# Side-chain edits in a nanobody against a bacterial deaminase

The target was a bacterial deaminase, or possibly one domain of it: MRDLVYYVATSLDGFVAGPRGEVDDFALDPRLLAELFERYPETCPAHLRGPLGVTGDARRFDTVVMGARTHQPALDAGLTSAYPHLDQHVVTHRELPDDPSVTRVEGDVVAHVTALRSAPGRDIWLCGGGDLAGQLVDLVDELQLKVNPVLLGEGVPLARLGYAGRAWRLADVERLPGDVVLLTYRRRDEGTS

The starting binder was a 125-residue nanobody (VHH): DVQLVESGGGLVQPGGSLRLSCAASGFTSGLKSMGWFRQAPGKEREFIGAIFIVLDVIYYAISERGRFTISRDNSKNTLYLQMNSLRPEDTAVYYCAATSRWTGFFFGEKNFEYWGQGTLVTVSS

Modelled complex:
């Protein structure tokens, strides 16, 4: 019912970060950010909406799913979460500070996200990272890949998987500022491939 | 590497103003962010505010909003902290910090690679 959308920046060679989580080489361009946050205002961290002039209502997502390492930068900055305007599900075995918008997910993440997809609501943003995306790959309905004009050579893969081909259907291509390309792929139906 | 030197600290009366400067030198063309922190006696270092250089966006810690203004002189590689309506609880060593790494939209102490020596501000009647 609800789409699970993996919406993430990646290098040309399929990494979402350097080997120690580095994102230094990904595009940091005001024109790009303006367009990305116009597309999905709800994906702008709440504390930056004001400084970046992001005023729009949520356009697609009411829920975000993320791993512990994706959540940690907000905690390191003294916040309890980055997206209090979303229903936030953080996959971690660690204790988290109290935050009414955050649900800690420590058990069967596939079962948890399957239940989210079946519940009423808007679409679900899978924020990352590569290990969580690998665990949830067969539940992902749509990939939205912000392909950055950089080769990293190694790092955190887009989805940490064992070797197995998974075919997807190209639904859209959009050129964005900063030499970034937004690729939209949808899951192929098993009976119609 | 980058070197940061703060200046402009000193003794000021409550209600007064000070302008701190942070001169950056060395390999500054790669800097992504610069910011201000402070450490009061017996307390942990706390974030004041920072600039995302490429975005030209300034973010302040909520507690300092309205009294402090961050600005930057690109031609001199200098970051400023204008402090107004100073109070005795603003007494602290004020640190300039910078990083050449993009660490996301979040400003924690561990995200900054380079630190100045600090400049003492004393607010006393």
């Amino acid at each position: 019912m609800r789409d699970l959308v993996y919406y993430v920046a990646t290098s040309l060679d399929g990494f979402v970060a350097g080997p120690r989580g580095e994102v230094d080489d990904f595009a940091l361009d005001p024109r790009l950010l303006a367009e990305l946050f116009e597309r999905y205002p709800e994906t702008c961290p709440a504390h930056l909406r004001g400084p970046l002039g992001v005023t729009g209502d949520a356009r697609r997502f009411d829920t975000v799913v993320m791993g512990a390492r994706t959540h940690q930068p907000a905690l390191d900055a003294g916040l309890t979460s980055a997206y209090p305007h979303l229903d936030q599900h953080v996959v971690t075995h660690r204790e988290l500070p109290d935050d009414p918008s955050v649900t800690r997910v420590e058990g069967d993440v596939v079962a948890h996200v399957t239940a989210l997809r079946s519940a009423p609501g808007r679409d679900i943003w899978l924020c990352g990272g590569g290990d969580l995306a690998g665990q949830l790959v067969d539940l992902v309905d749509e990939l939205q890949l912000k392909v950055n004009p950089v080769l990293l050579g190694e790092g955190v893969p887009l989805a940490r998987l064992g070797y197995a081909g998974r075919a997807w259907r190209l639904a859209d291509v959009e050129r964005l500022p900063g030499d970034v390309v937004l690729l939209t792929y949808r899951r192929r139906d098993e009976g119609t491939s | 590497d980058v070197q940061l030197v703060e200046s402009g600290g000193g003794l000021v009366q409550p209600g007064g103003s000070l302008r701190l400067s942070c001169a950056a030198s060395g390999f500054t063309s790669g800097l992504k962010s610069m910011g201000w922190f402070r450490q009061a006696p017996g307390k942990e270092r706390e974030f004041i505010g920072a600039i995302f250089i490429v975005l030209d966006v300034i973010y302040y810690a909520i507690s300092e909003r309205g009294r402090f203004t961050i600005s930057r002189d690109n031609s001199k590689n200098t970051l400023y902290l204008q402090m107004n309506s100073l109070r005795p609880e603003d007494t602290a060593v004020y640190y300039c910090a910078a990083t050449s790494r993009w660490t996301g939209f979040f400003f924690g102490e561990k995200n900054f690679e380079y630190w100045g020596q600090g400049t003492l501000v004393t607010v006393s009647s």

Nothing here was measured experimentally; structures and binding effects alike are computational predictions. Numbering runs sequentially along each chain rather than following an antibody scheme.

The target site was largely helical and hydrophobic, with acidic residues at D24 and D76. The nanobody's CDR2 lay against target L28, P30, L33, H47, L48, P51 and L52. From CDR3, W102 met the target loop around D24, F105 reached target L33, F37, P45 and L48, and F106 sat between target P45, H47 and the stretch from P73 to A82. Binder K110 formed a salt bridge with target D76.

## 1. Position 52

Changing F to M at position 52 was predicted to stabilize the complex, and the variant became the working design. The CDR2 phenylalanine had rested on target L48, whereas methionine only grazed it, and binder W102 lost target V23. These thinner contacts did not explain the gain.

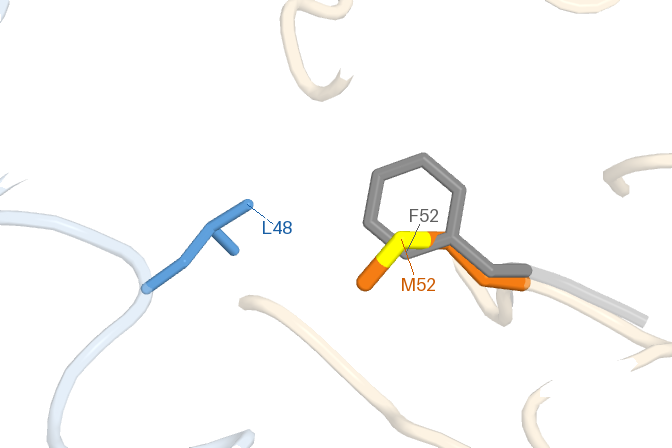
F to M at position 52 beside target L48, with the old side chain gray, the new one orange and the target blue. These views use one predicted model apiece and draw its polar contacts as dashes; a bond that most other predictions lack is treated as absent in the text.

## 2. Positions 57 and 108

V to A at position 57 with G to A at position 108 ranked better, and both were kept. In CDR2, A57 held target P51 but gave up L52, while binder Y59 gained P51 and binder K32 gained target L28. In CDR3, A108 settled against target D76, which glycine had only brushed. The added methyl may have filled space or stiffened the loop, but neither edit was tested alone.

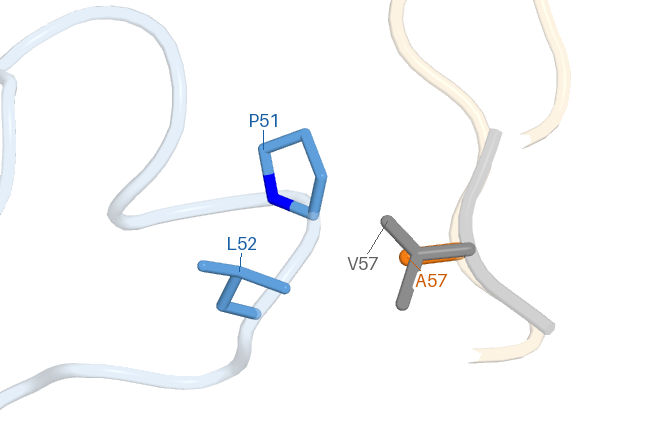
V to A at position 57, with target P51 and L52.

## 3. Position 106

F to H at position 106 was predicted to be strongly deleterious and was dropped. Histidine retained target P73 and A74 but lost P45, H47, L79 and A82. A smaller, more polar ring probably suited this mostly nonpolar pocket poorly.

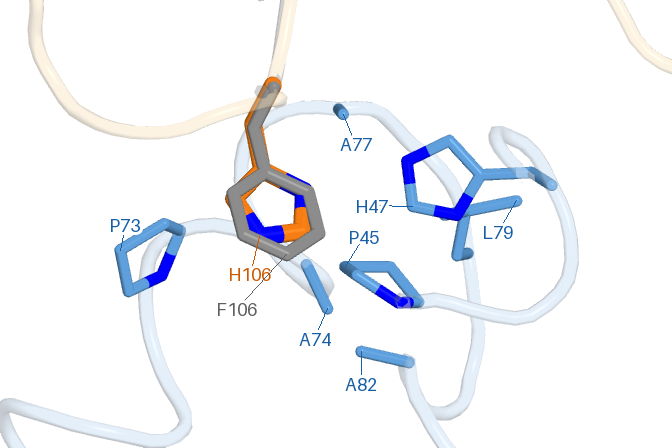
F to H at position 106 among target P45, H47, P73, A74, A77, L79 and A82.

## 4. Positions 33 and 100

Together, S to D at position 33 and S to R at position 100 were predicted to be beneficial, and both joined the working design. Neither position, in CDR1 and CDR3 respectively, touched the target consistently before or after. An effect on loop conformation was possible, but the contacts offered no explanation.

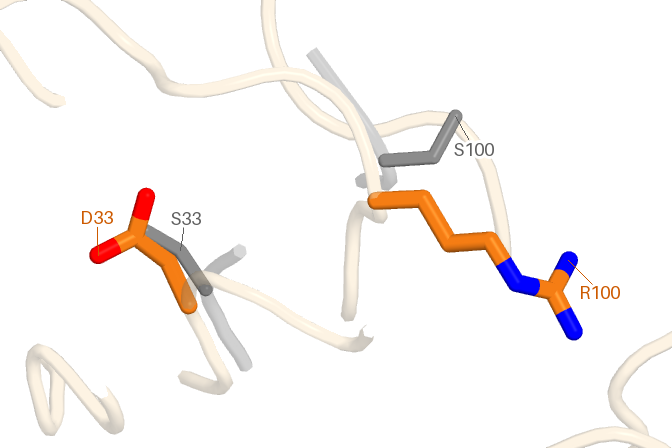
S to D at position 33 and S to R at position 100, with no target residue near enough to draw.

## 5. Positions 101 and 106

R to E at position 101 with F to M at position 106 ranked far worse and was discarded. Binder R101 had formed a salt bridge with target D24, where glutamate now brought like charges together. M106 lost target A77, L79 and A82. Either the repulsion or the reduced packing could have contributed.

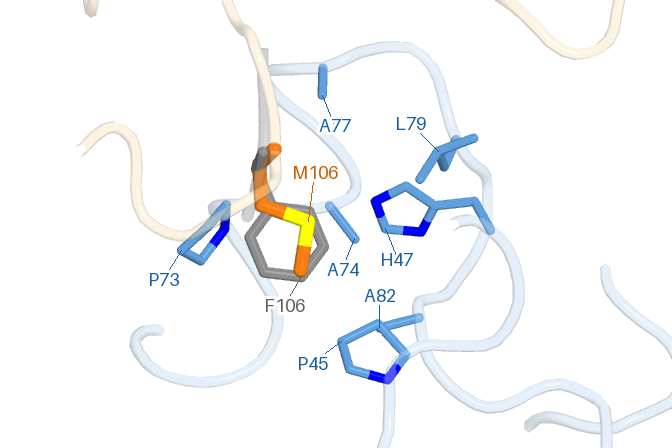
F to M at position 106, with target residues including A77, L79 and A82.

## 6. Position 106

F to L at position 106 was predicted to destabilize the complex greatly, so phenylalanine stayed. Leucine reached target H47, P73, A74 and A77 but not P45, L79 or A82, and neighbouring binder F105 lost target F37 and P45. Hydrophobicity alone apparently could not replace the broad ring.

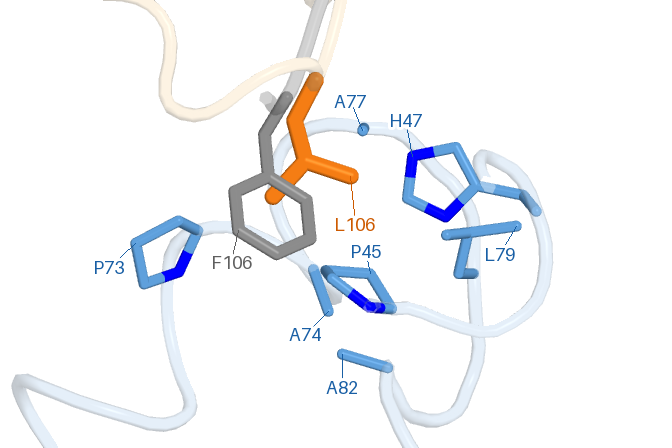
F to L at position 106 in the target pocket that includes P45, L79 and A82.

## 7. Positions 59 and 102

Combining Y to W at position 59 with W to I at position 102 ranked far worse, and neither was kept. W59 hydrogen-bonded to the backbone of target H47 but lost L48. I102 still touched target D24 and L28 and made a backbone hydrogen bond to D24. Binder K32 and F105 lost target L28 and F37, respectively, so poorer packing may have outweighed the new bonds.

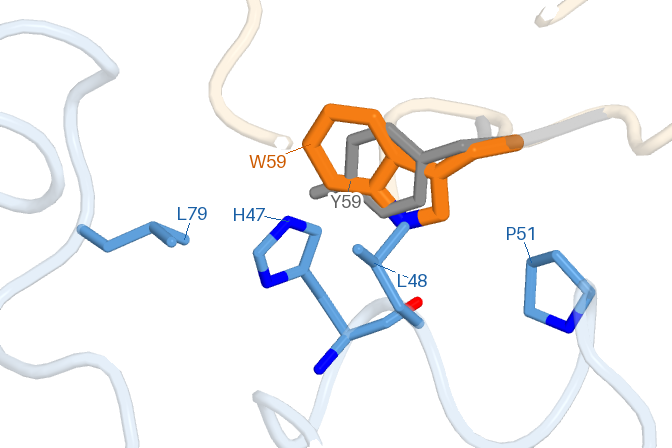
Y to W at position 59, with target H47, L48, P51 and L79.

## 8. Positions 59 and 106

Y to W at position 59, now with F to D at position 106, was predicted to be highly deleterious and was rejected. W59 traded target P51 for A77 and L79. Of the former pocket contacts, D106 kept only target P73, and its carboxylate lay near target D76. An emptied pocket and charge repulsion were plausible causes, though the tryptophan's share was unknown.

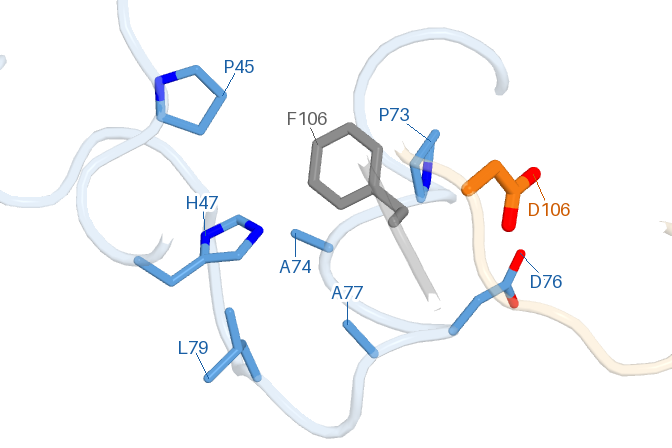
F to D at position 106, with target residues including P73 and D76.

## 9. Position 105

F to N at position 105 ranked worse and was set aside. Asparagine preserved the backbone hydrogen bond to target H47 and the contact with L48, but lost L33, F37 and P45. The ring's value therefore seemed to lie in spanning that hydrophobic surface.

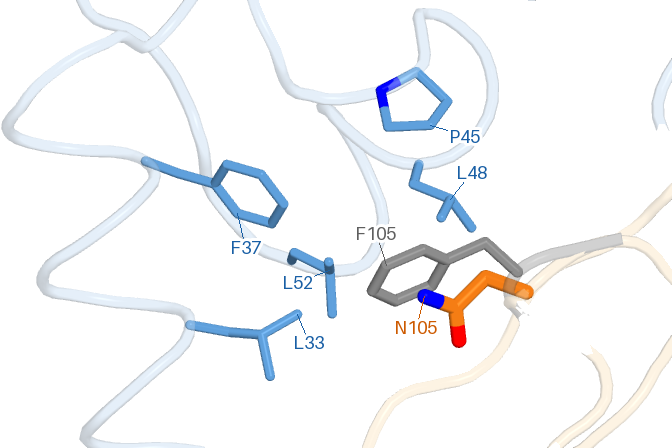
F to N at position 105, with target L33, F37, P45, L48 and L52.

## 10. Positions 57 and 106

A to Y at position 57 with F to L at position 106 ranked far worse, leaving the working design unchanged. The complex could not be modelled reliably, so no new contacts could be read. The leucine had already been costly alone in step 6.

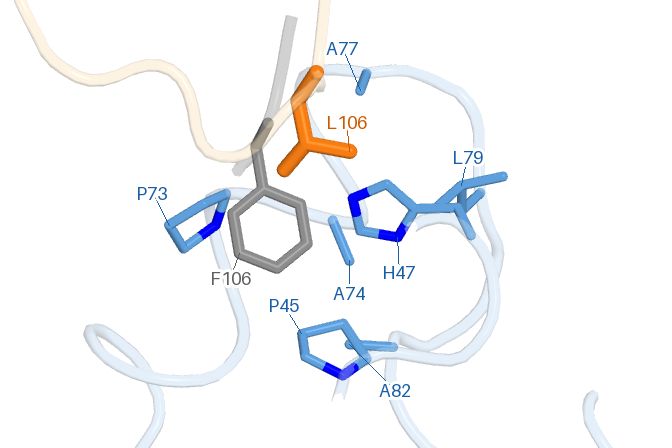
F to L at position 106, with target residues including P45, H47 and P73.

## 11. Positions 57 and 108

A to Y at position 57 with A to R at position 108 was predicted to destabilize the complex severely, and both alanines stayed. Y57 added target L52, while R108 added target P73 and a salt bridge to D76. Meanwhile binder L55 lost target L52 and binder K32 lost target L28. The larger side chains may have displaced their neighbours, but the contacts did not account for so large a penalty.

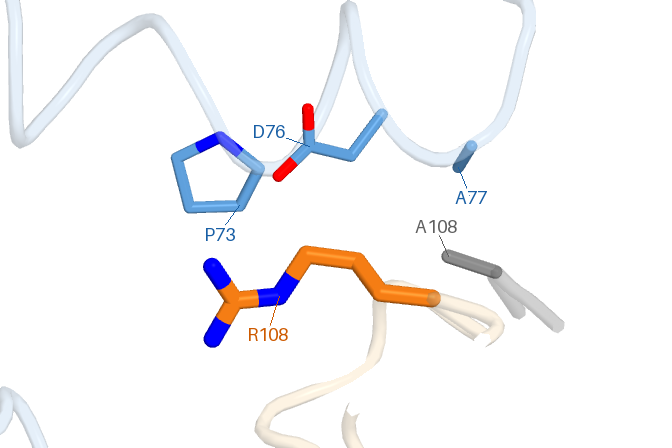
A to R at position 108, with target P73, D76 and A77.

## 12. Position 32

K to I at position 32 was predicted to be neutral and was not adopted. Both side chains leaned on target L28, suggesting that this CDR1 contact used lysine's aliphatic stem more than its charge.

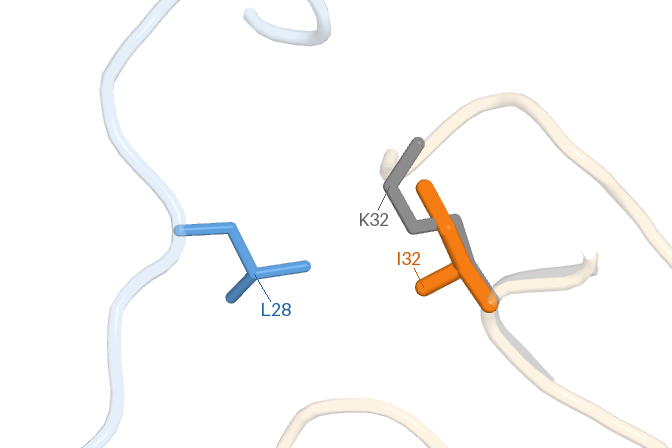
K to I at position 32 beside target L28.

## 13. Position 106

On its own, F to M at position 106 ranked worse and was dropped. Methionine held only target H47, P73 and A74, and binder F105 lost target F37 and P45. The penalty was smaller than in step 5, suggesting that the charge reversal at position 101 had added to that loss.

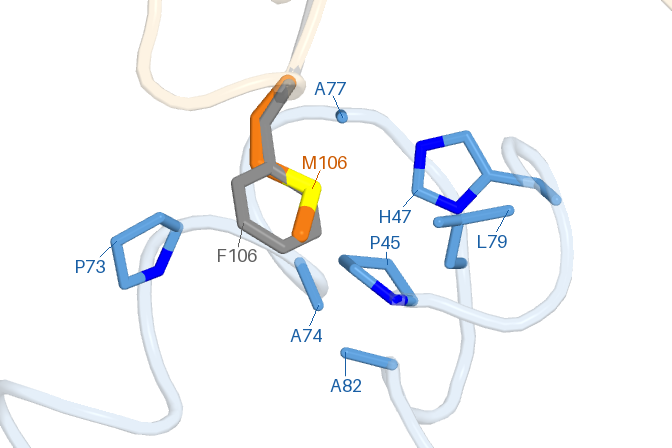
F to M at position 106, with target residues including H47, P73 and A74.

## 14. Positions 57 and 101

A to I at position 57 with R to N at position 101 was predicted to be deleterious, and neither was retained. I57 reached target L52 as binder L55 lost it, the same exchange seen with tyrosine. N101 scarcely met target D24, and the missing salt bridge was a likely contributor, although the edits were not separated.

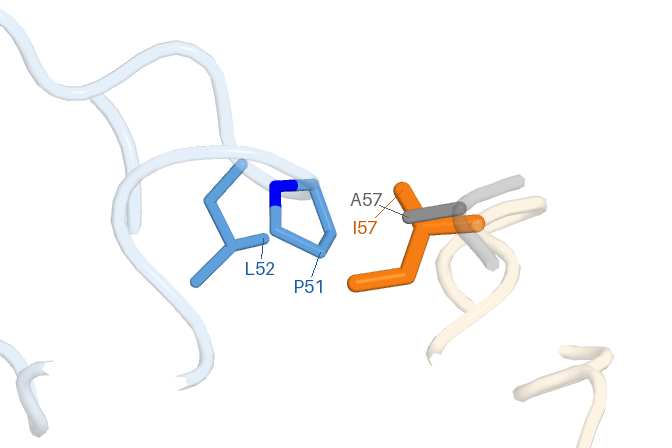
A to I at position 57, with target P51 and L52.

## 15. Position 55

L to Y at position 55 ranked about the same, so leucine remained. Tyrosine kept target L28, P30, L33 and L52 and added a hydrogen bond to the L28 backbone. That bond and some packing gained elsewhere may have been offset by binder F105 losing target F37.

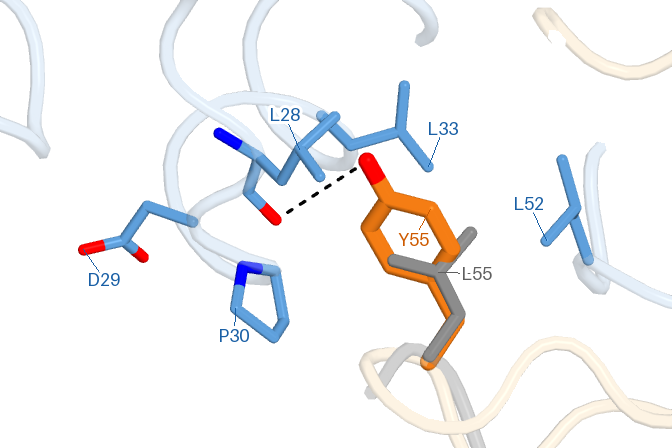
L to Y at position 55, with target L28, D29, P30, L33 and L52.

## 16. Positions 54 and 102

V to N at position 54 with W to S at position 102 was predicted to destabilize the complex and was not kept. Both original side chains had covered target L28; N54 only skimmed it, and S102 contacted only target D24. Binder F105 gained target L28 but lost F37 and P45. The polar replacements probably gave up useful hydrophobic burial, in unknown proportions.

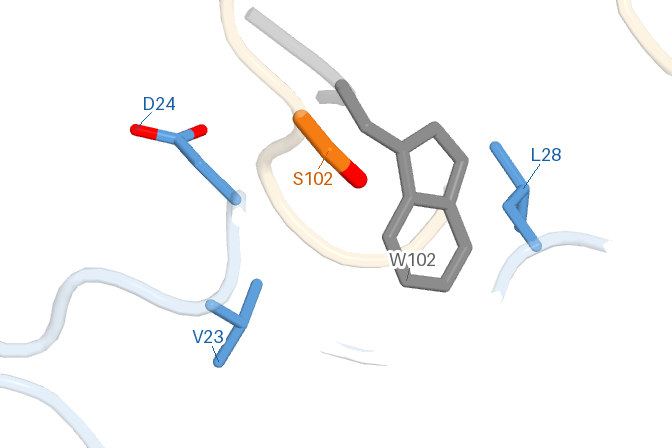
W to S at position 102, with target V23, D24 and L28.

## The final design and what the target favors

The best design was the one reached at step 4: DVQLVESGGGLVQPGGSLRLSCAASGFTSGLKDMGWFRQAPGKEREFIGAIMIVLDAIYYAISERGRFTISRDNSKNTLYLQMNSLRPEDTAVYYCAATRRWTGFFFAEKNFEYWGQGTLVTVSS

It carried D33, M52, A57, R100 and A108, ranked far better than the start, and had a confidently predicted interface.

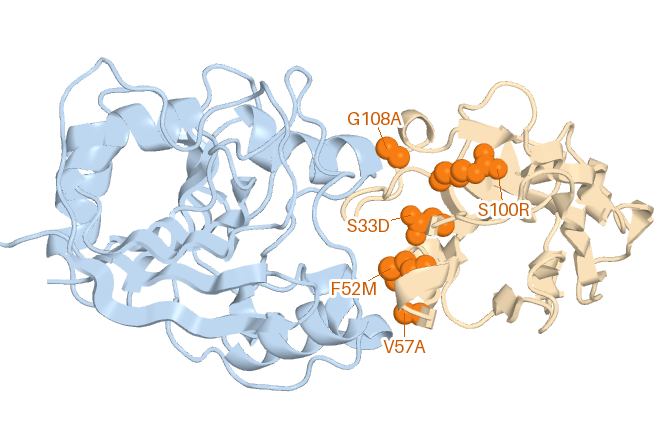
The final complex, with the target pale blue, the binder pale orange and side chains differing from the start as orange spheres.

The predictions favored an interface carried by two CDR3 phenylalanines: F106 in the target pocket lined by P45, H47, P73, A74, A77, L79 and A82, and F105 across target L33, F37, P45 and L48. Around them, the best design placed R101 and K110 opposite target D24 and D76, and V54, L55 and W102 over target L28. Isoleucine at binder position 32 and tyrosine at 55 were tolerated, and methionine was preferred to phenylalanine at 52.

With the weaker evidence of paired edits, the predictions also favored alanine at binder positions 57 and 108, tyrosine at 59, and D33 together with R100. They argued against an acid facing target D24 or D76, small polar residues at 54 and 102 together, and, most clearly, trading the ring at 105 for a small polar group or the ring at 106 for a polar or aliphatic one.